Student: The target is a VapC family toxin from a type II toxin-antitoxin system in Rhodobacterales, and the binder is a 63-residue minibinder.

Target sequence: MTAFLDTNIVIALLSPEDHFHAWAVQSVTSHKADGPVIVSDIVYCEASVAMNSREEMDEAIARLGLERTGCSDEALFRAGKAFKKYRDENKGQKLGVLPDFIIGAIADTEGIPLLTTNAKDFTGYL

Starting binder: MVELEKLPPTLTADGRIRYIGRIRDVDTGQSLVILRAGMSEEEFRAYAERFMRRLEELIEANR

Here is the predicted structure of the unmutated complex.
Amino acid sequence: MTAFLDTNIVIALLSPEDHFHAWAVQSVTSHKADGPVIVSDIVYCEASVAMNSREEMDEAIARLGLERTGCSDEALFRAGKAFKKYRDENKGQKLGVLPDFIIGAIADTEGIPLLTTNAKDFTGYL
Amino acid sequence: MVELEKLPPTLTADGRIRYIGRIRDVDTGQSLVILRAGMSEEEFRAYAERFMRRLEELIEANR
């Protein structure tokens, strides 16, 4: 069974000092026996903030045995519409949550499990 | 030491059922949430239980 990771899990995997690091490693390792574990483009982007270079990021992804995939226009459009509804209902400019909507929309559109550290606000809008 | 909790499912905007589960290590309190739309409840349960059992085996092996 293929699964997508959210950004927080990837950050924990990349950071040996993170208190979730061992849990993240064990979780991904156990899942890889069942199928590929995938990092989407937006998760790569967010996780790269802590990396010194693209080469370091790509090496870490490869060492962890994670795969990459893009997202469809359908997933992107769904994410945009869900985010608009969320923003309109919450009277705010919470642009910082748009990546979460993209991550959730990719998983929902592909019908693939999303592995995340917590329940996400987007589930009420996607 | 690893438990699977079924959380209330949600609906996607296009009307599919999104199943939600939490796998938690009761000794540390650390957890992982799984979400999947478009899978049957039985398929989701089998997947989540398989994942939980494998995770528990790995944790016990690294004790």
């Amino acid at each position: 069974m293929t699964a997508f990771l959210d950004t927080n899990i990837v950050i924990a995997l990349l950071s040996p000092e993170d208190h979730f690091h061992a849990w993240a490693v064990q979780s991904v390792t156990s899942h890889k026996a069942d199928g590929p574990v995938i990092v989407s483009d937006i998760v790569y982007c967010e996780a790269s903030v802590a990396m010194n270079s693209r080469e370091e990021m790509d090496e870490a992804i490869a060492r962890l045995g994670l795969e990459r995939t893009g997202c469809s226009d359908e997933a992107l459009f769904r994410a945009g519409k869900a985010f608009k509804k969320y923003r309109d209902e919450n009277k705010g400019q919470k642009l910082g949550v748009l990546p979460d909507f993209i991550i959730g929309a990719i998983a929902d559109t592909e019908g693939i499990p999303l592995l995340t550290t917590n329940a996400k606000d987007f589930t009420g809008y996607l | 030491m690893v438990e699977l909790e079924k959380l209330p499912p949600t609906l996607t905007a296009d009307g599919r059922i999104r199943y939600i589960g939490r796998i938690r290590d009761v000794d540390t309190g650390q957890s992982l949430v799984i979400l999947r739309a478009g899978m049957s409840e039985e398929e989701f349960r089998a997947y989540a239980e398989r994942f939980m059992r494998r995770l528990e085996e790995l944790i016990e092996a690294n004790r």

What does the site look like?

Tutor: It spans the target's helix bearing Trp23, Ser30 and His31, its strand from Leu114 to Thr116, and nearby residues such as Asp108 and Leu126. The binder lays its fourth strand along that strand and its helix against that helix. All structures and effects here come from a structural model and, though likely, remain unverified.

Student: The first round is S31V+M39K. Binder Ser31 has a backbone hydrogen bond with target Trp23, and Met39 rests on target Met1. What happens?

Tutor: The predicted effect is strongly negative. No reliable pose emerges, so neither substitution can be singled out. The starting design remains the current lead.

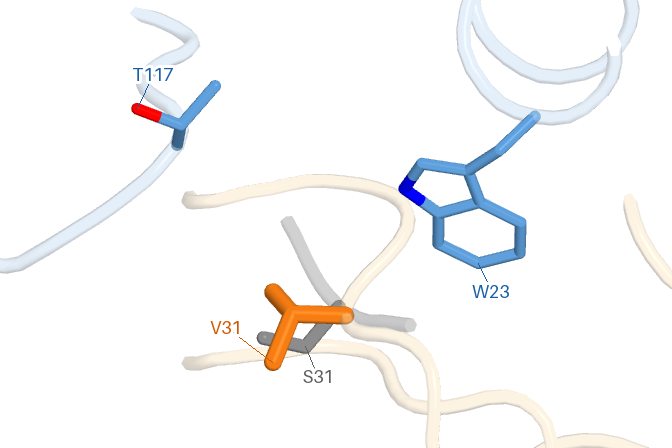
S31V overlaid on the earlier pose near target Trp23 and Thr117, with the old side chain gray, the new one orange and target residues blue. Dashes in these pictures mark polar contacts in a single prediction; the description keeps to bonds found in a majority of the models.

Student: Next is R18L+N62S. Binder Arg18 forms a salt bridge with target Asp108, and touches Thr123 and bonds to its backbone. Binder Asn62 only grazes target Gln26.

Tutor: Again the predicted effect is large and negative, with no dependable pose. Leucine cannot make arginine's polar bonds, a plausible but unisolated cause.

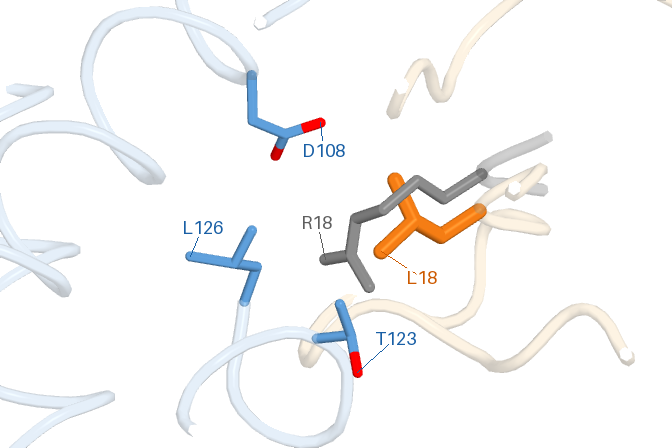
R18L with target Asp108, Thr123 and Leu126.

Student: And L32S+R54N? Binder Leu32 sits against target Trp23 and Leu115, while Arg54 touches target Ser30 and Ala33 and pairs with Asp34.

Tutor: The predicted effect is negative, and the binder's placement becomes uncertain. Losing a hydrophobic side chain or a charge pair could each matter.

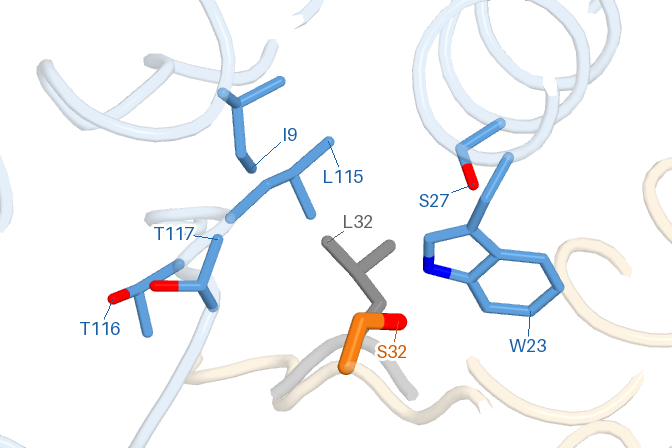
L32S overlaid on the earlier pose near target Trp23, Ser27 and Leu115.

Student: In A13V+V33S, binder Ala13 bonds backbone to backbone with target Leu126. Val33 does likewise with target Thr116, and touches Thr116 and Asn118.

Tutor: This has a large positive predicted effect and becomes the current lead. Both backbone bonds survive. Val13 adds contact with target Leu126, while Ser33 gives up valine's packing. Serine may suit those polar neighbors better, though the credit cannot be divided.

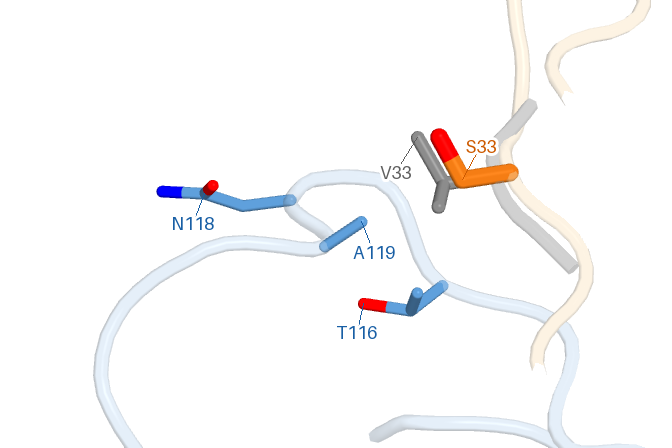
V33S with target Thr116, Asn118 and Ala119.

Student: What about T10F+L55M? Binder Thr10 skims target Thr123, and Leu55 lies on target Trp23, Gln26 and Ser30.

Tutor: The predicted effect is sharply negative. Phe10 still hardly reaches the target, and Met55 keeps leucine's partners while adding target Ser27. These contacts don't explain the drop.

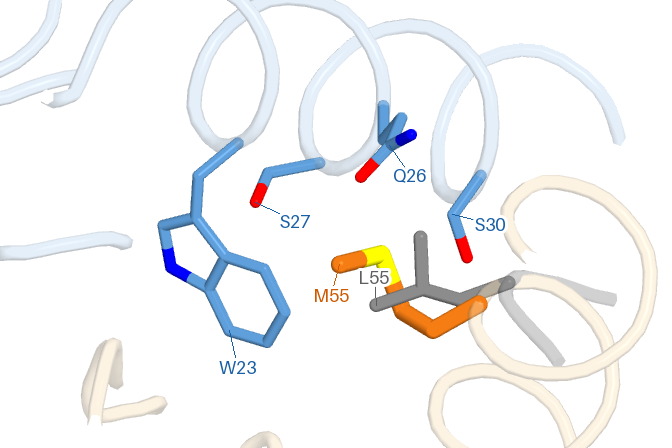
L55M with target Trp23, Gln26, Ser27 and Ser30.

Student: Then R36M+F51L. Binder Arg36 bonds to the backbone of target Gly111 and lies along Gly111, Ile112 and Pro113. Binder Phe51 covers target Ser27, His31 and Leu115.

Tutor: The predicted effect is neutral, so the current lead stays. Met36 touches target Met1 and Pro113, and Leu51 touches target Ser30 and His31. Other nonpolar side chains apparently serve here, unless opposing effects cancel.

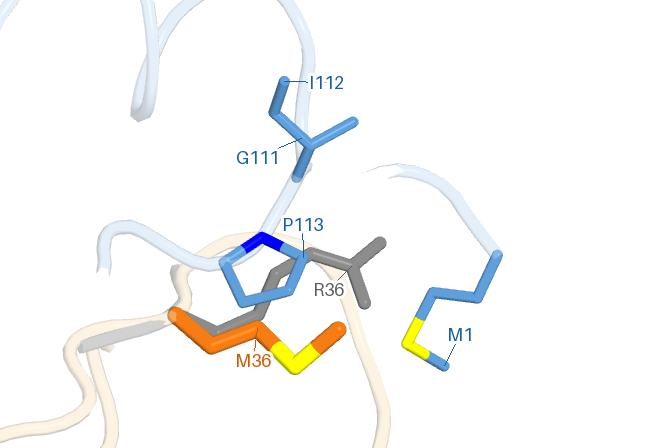
R36M with target Met1, Gly111, Ile112 and Pro113.

Student: How does A37F+L58R fare? Binder Ala37 brushes target Asp108 and Gly111, and Leu58 contacts target Gln26, Thr29 and Ser30.

Tutor: Its predicted effect is negative. Phe37 presses on target Ala107 and Asp108, and Arg58 loses target Ser30. Asp108 also switches its salt bridge from binder Arg18 to Arg16, so the ring may be disturbing that polar cluster.

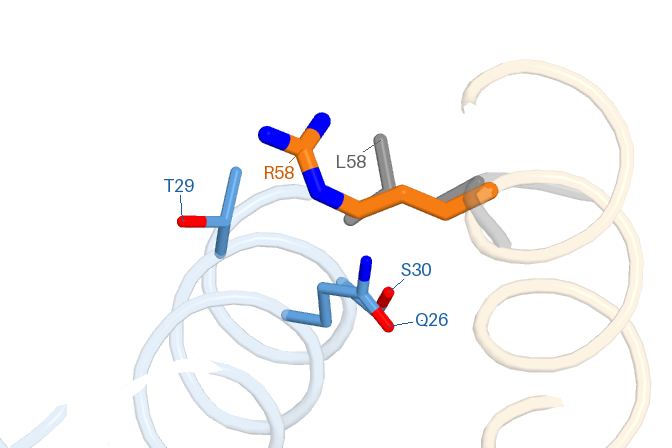
L58R with target Gln26, Thr29 and Ser30.

Student: Now R18I alone. In the current lead, binder Arg18 pairs with target Asp108 and bonds to the backbone of Leu126.

Tutor: A negative effect is predicted. Ile18 merely touches target Leu126. Binder Arg16 takes over the salt bridge but loses its bond to Asp108's backbone, and binder Asp14 parts from target Arg78. Arg18 seems to organize this network, which fits the earlier result with leucine.

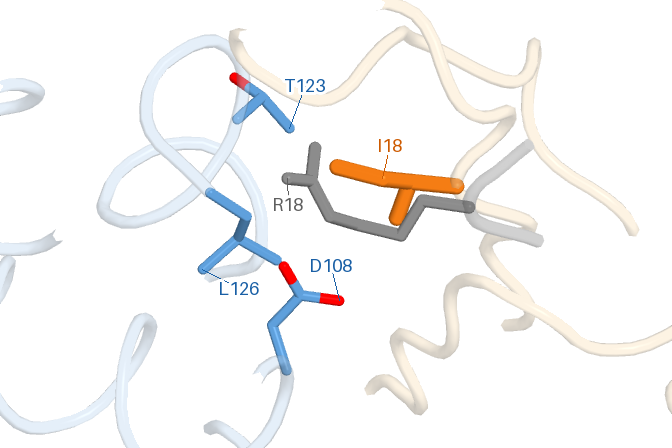
R18I with target Asp108, Thr123 and Leu126.

Student: What of Q30D? Binder Gln30 bonds to the backbone of target His19 and leans on Phe20 and Trp23.

Tutor: The predicted effect is negligible. Asp30 keeps both aromatic contacts without the hydrogen bond, suggesting that bond is dispensable.

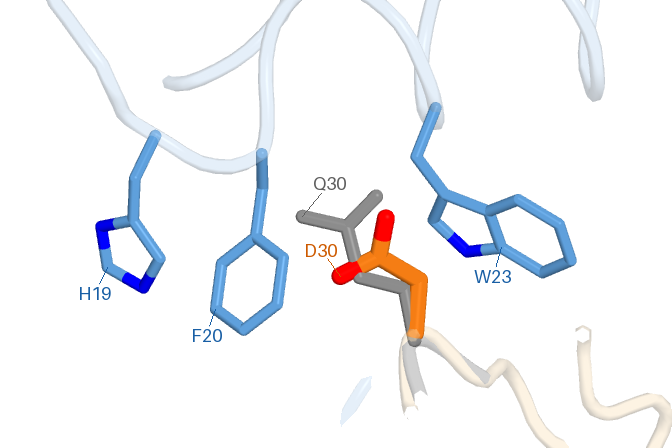
Q30D with target His19, Phe20 and Trp23.

Student: Next comes D25S+A37N. Binder Asp25 touches target Trp23, and Ala37 is just within reach of target Asp108 and Gly111.

Tutor: Here the predicted effect is heavily negative. Ser25 still touches Trp23, and Asn37 gains hydrogen bonds to Asp108, including its backbone, so the contacts offer no clear explanation. Both larger residues at binder position 37 accompany setbacks, hinting at limited room, but neither comes alone.

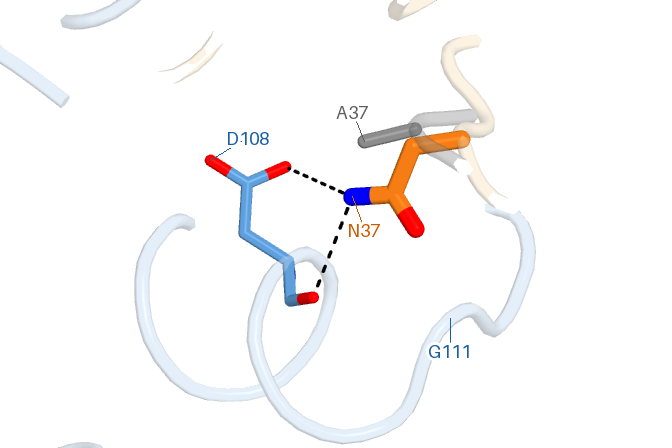
A37N with target Asp108 and Gly111.

Student: And L32F+S33I? Binder Leu32 rests on target Trp23, and Ser33 pairs its backbone with target Thr116.

Tutor: The predicted effect is strongly negative, and no convincing pose remains. Added bulk at adjacent positions might prevent the strands from pairing.

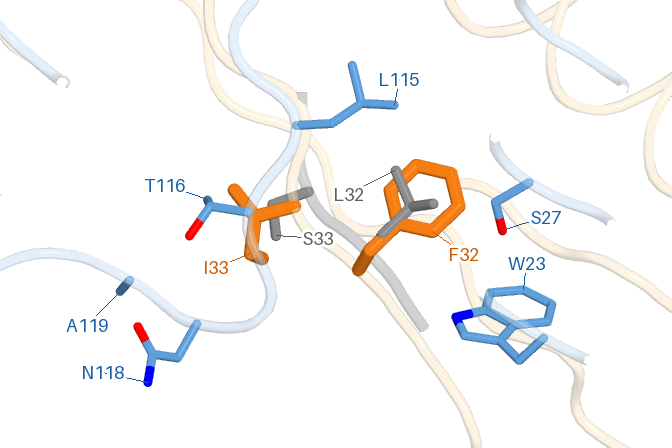
L32F+S33I with target Trp23, Leu115, Thr116 and Asn118.

Student: In L11M+D25E, binder Leu11 lightly touches target Thr123 and Leu126, and Asp25 meets target Trp23.

Tutor: Essentially no effect is predicted. Met11 only grazes Leu126, and Glu25 retains the Trp23 contact. Both substitutions preserve the chemistry, which probably explains the tolerance.

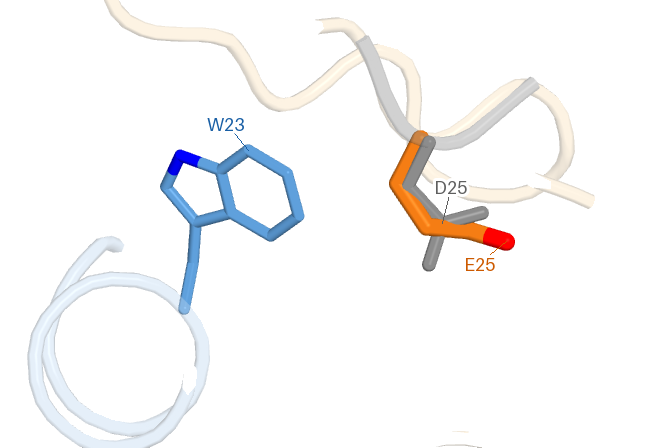
D25E with target Trp23.

Student: What about I23L+Y47R? Binder Ile23 scarcely meets target Trp23. Binder Tyr47 nestles among target Met1, His31 and Pro113, hydrogen bonding to His31.

Tutor: A large negative effect is predicted, without a trustworthy pose. Replacing a well-packed ring with a charge is the likelier cause, although Leu23 could disturb the binder's own fold.

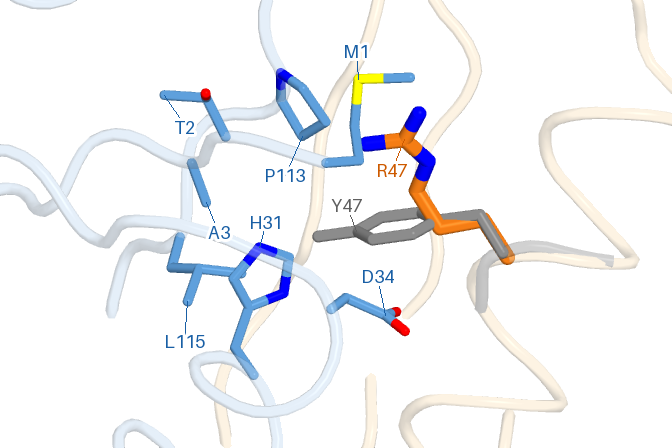
Y47R with target Met1, His31, Pro113 and Leu115.

Student: Then L58E, where binder Leu58 lies against target Gln26, Thr29 and Ser30.

Tutor: The predicted effect is neutral. Glu58 keeps Gln26 and Thr29, so this polar surface seems not to need leucine. Arg58 kept the same partners, which shifts some suspicion toward A37F in that round.

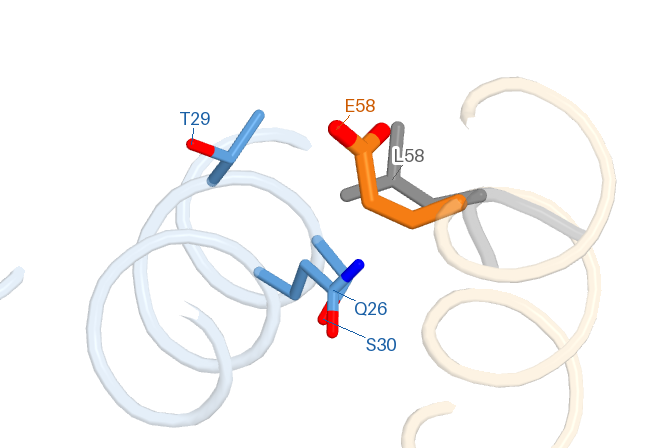
L58E with target Gln26, Thr29 and Ser30.

Student: How about V13A+R36L? Binder Val13 touches target Leu126 and bonds to its backbone. Arg36 bonds to target Gly111 and lies along Gly111, Ile112 and Pro113.

Tutor: The predicted effect is positive, making this the current lead. Restored Ala13 keeps the backbone bond, so valine's extra packing appears unnecessary. Leu36 loses Gly111 but sits on Ile112 and Pro113, a nonpolar patch that plausibly suits it. Neither substitution is isolated.

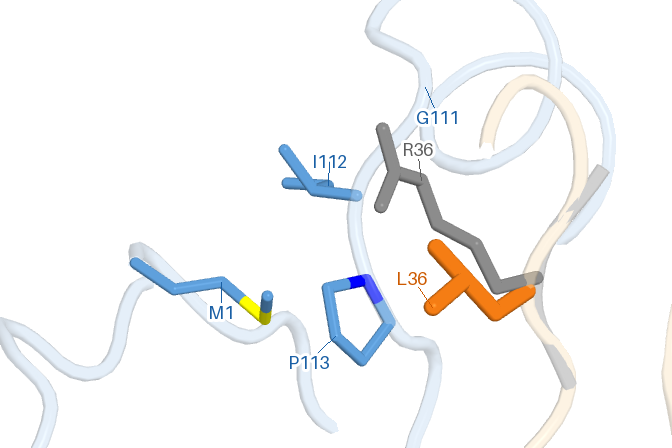
R36L with target Met1, Gly111, Ile112 and Pro113.

Student: Next is S31A, at the binder serine with a backbone bond to target Trp23.

Tutor: The predicted effect is negligible. Ala31 keeps that bond, so the hydroxyl looks expendable. Branched valine may have been too bulky earlier, though M39K clouds that comparison.

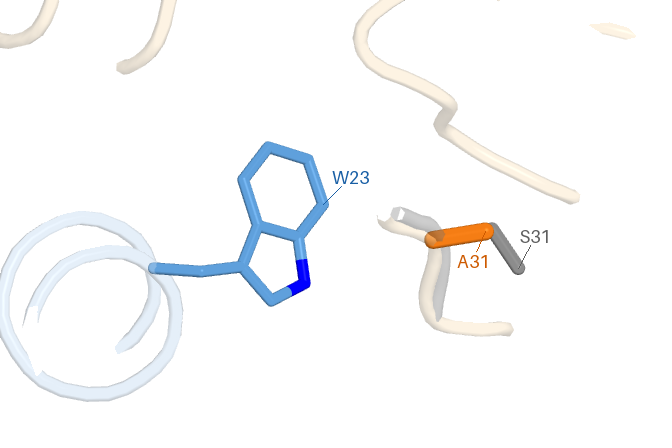
S31A with target Trp23.

Student: And F51M? Binder Phe51 now contacts target Ser27, Ser30, His31 and Leu115, with a backbone bond to Ser30.

Tutor: Neutral is again the predicted effect. Met51 keeps only its packing with Ser30 and His31, while binder Leu32 reaches target Ser27. As with leucine, the aromatic ring seems optional.

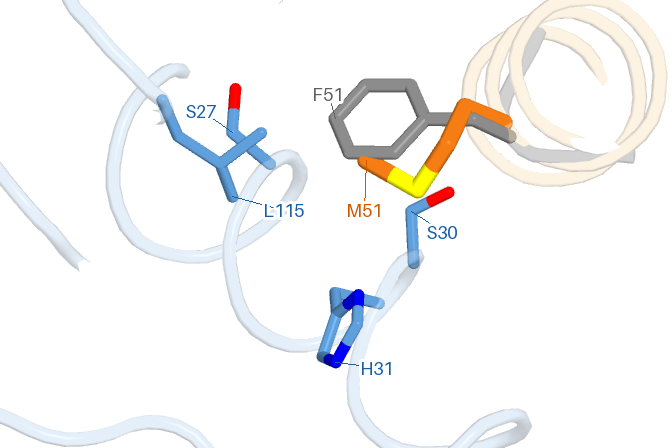
F51M with target Ser27, Ser30, His31 and Leu115.

Student: What does R24K do? Binder Arg24 has only a glancing contact with target Trp23.

Tutor: Its predicted effect is positive, and it becomes the current lead. Lys24 is just as peripheral. Binder Leu55 regains target Ser30, while Phe51 and Arg54 lose their bonds to it. These shifts don't account for the gain.

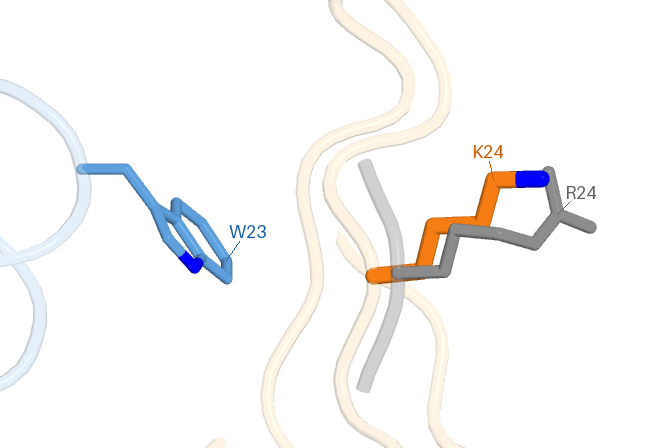
R24K with target Trp23.

Student: Which design is best overall?

Tutor: The one carrying R24K+V33S+R36L. Its predicted effect relative to the start is large and positive, and its interface is modelled with confidence.

Final binder: MVELEKLPPTLTADGRIRYIGRIKDVDTGQSLSILLAGMSEEEFRAYAERFMRRLEELIEANR

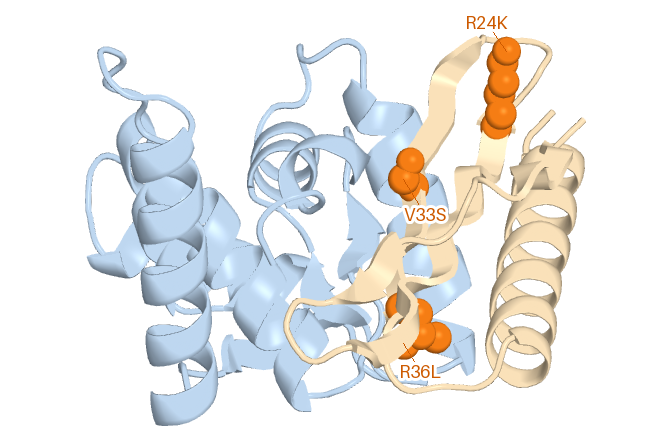
The final complex, with the target pale blue, the binder pale orange and side chains that differ from the start as orange spheres.

Student: So what does this target want from a binder?

Tutor: The predictions favor a strand whose positions 33 and 35 pair backbones with target Thr116 and Leu114. Along it, they favor small residues at 31, 33 and 37, Leu32 against target Trp23, Ile34 against Leu115, and leucine at 36 on Ile112 and Pro113. In the binder's helix, they favor Tyr47 by target His31, a nonpolar residue at 51, and Leu55 on target Trp23. They also favor keeping binder Arg18 paired with target Asp108, and lysine at 24 for unclear reasons. Binder positions 30 and 58 tolerate acidic residues.

They disfavor a nonpolar residue at 18. Less certainly, since the evidence comes from paired substitutions, they disfavor extra bulk at 31 to 33 or 37, serine at 32, and a positive charge at 47.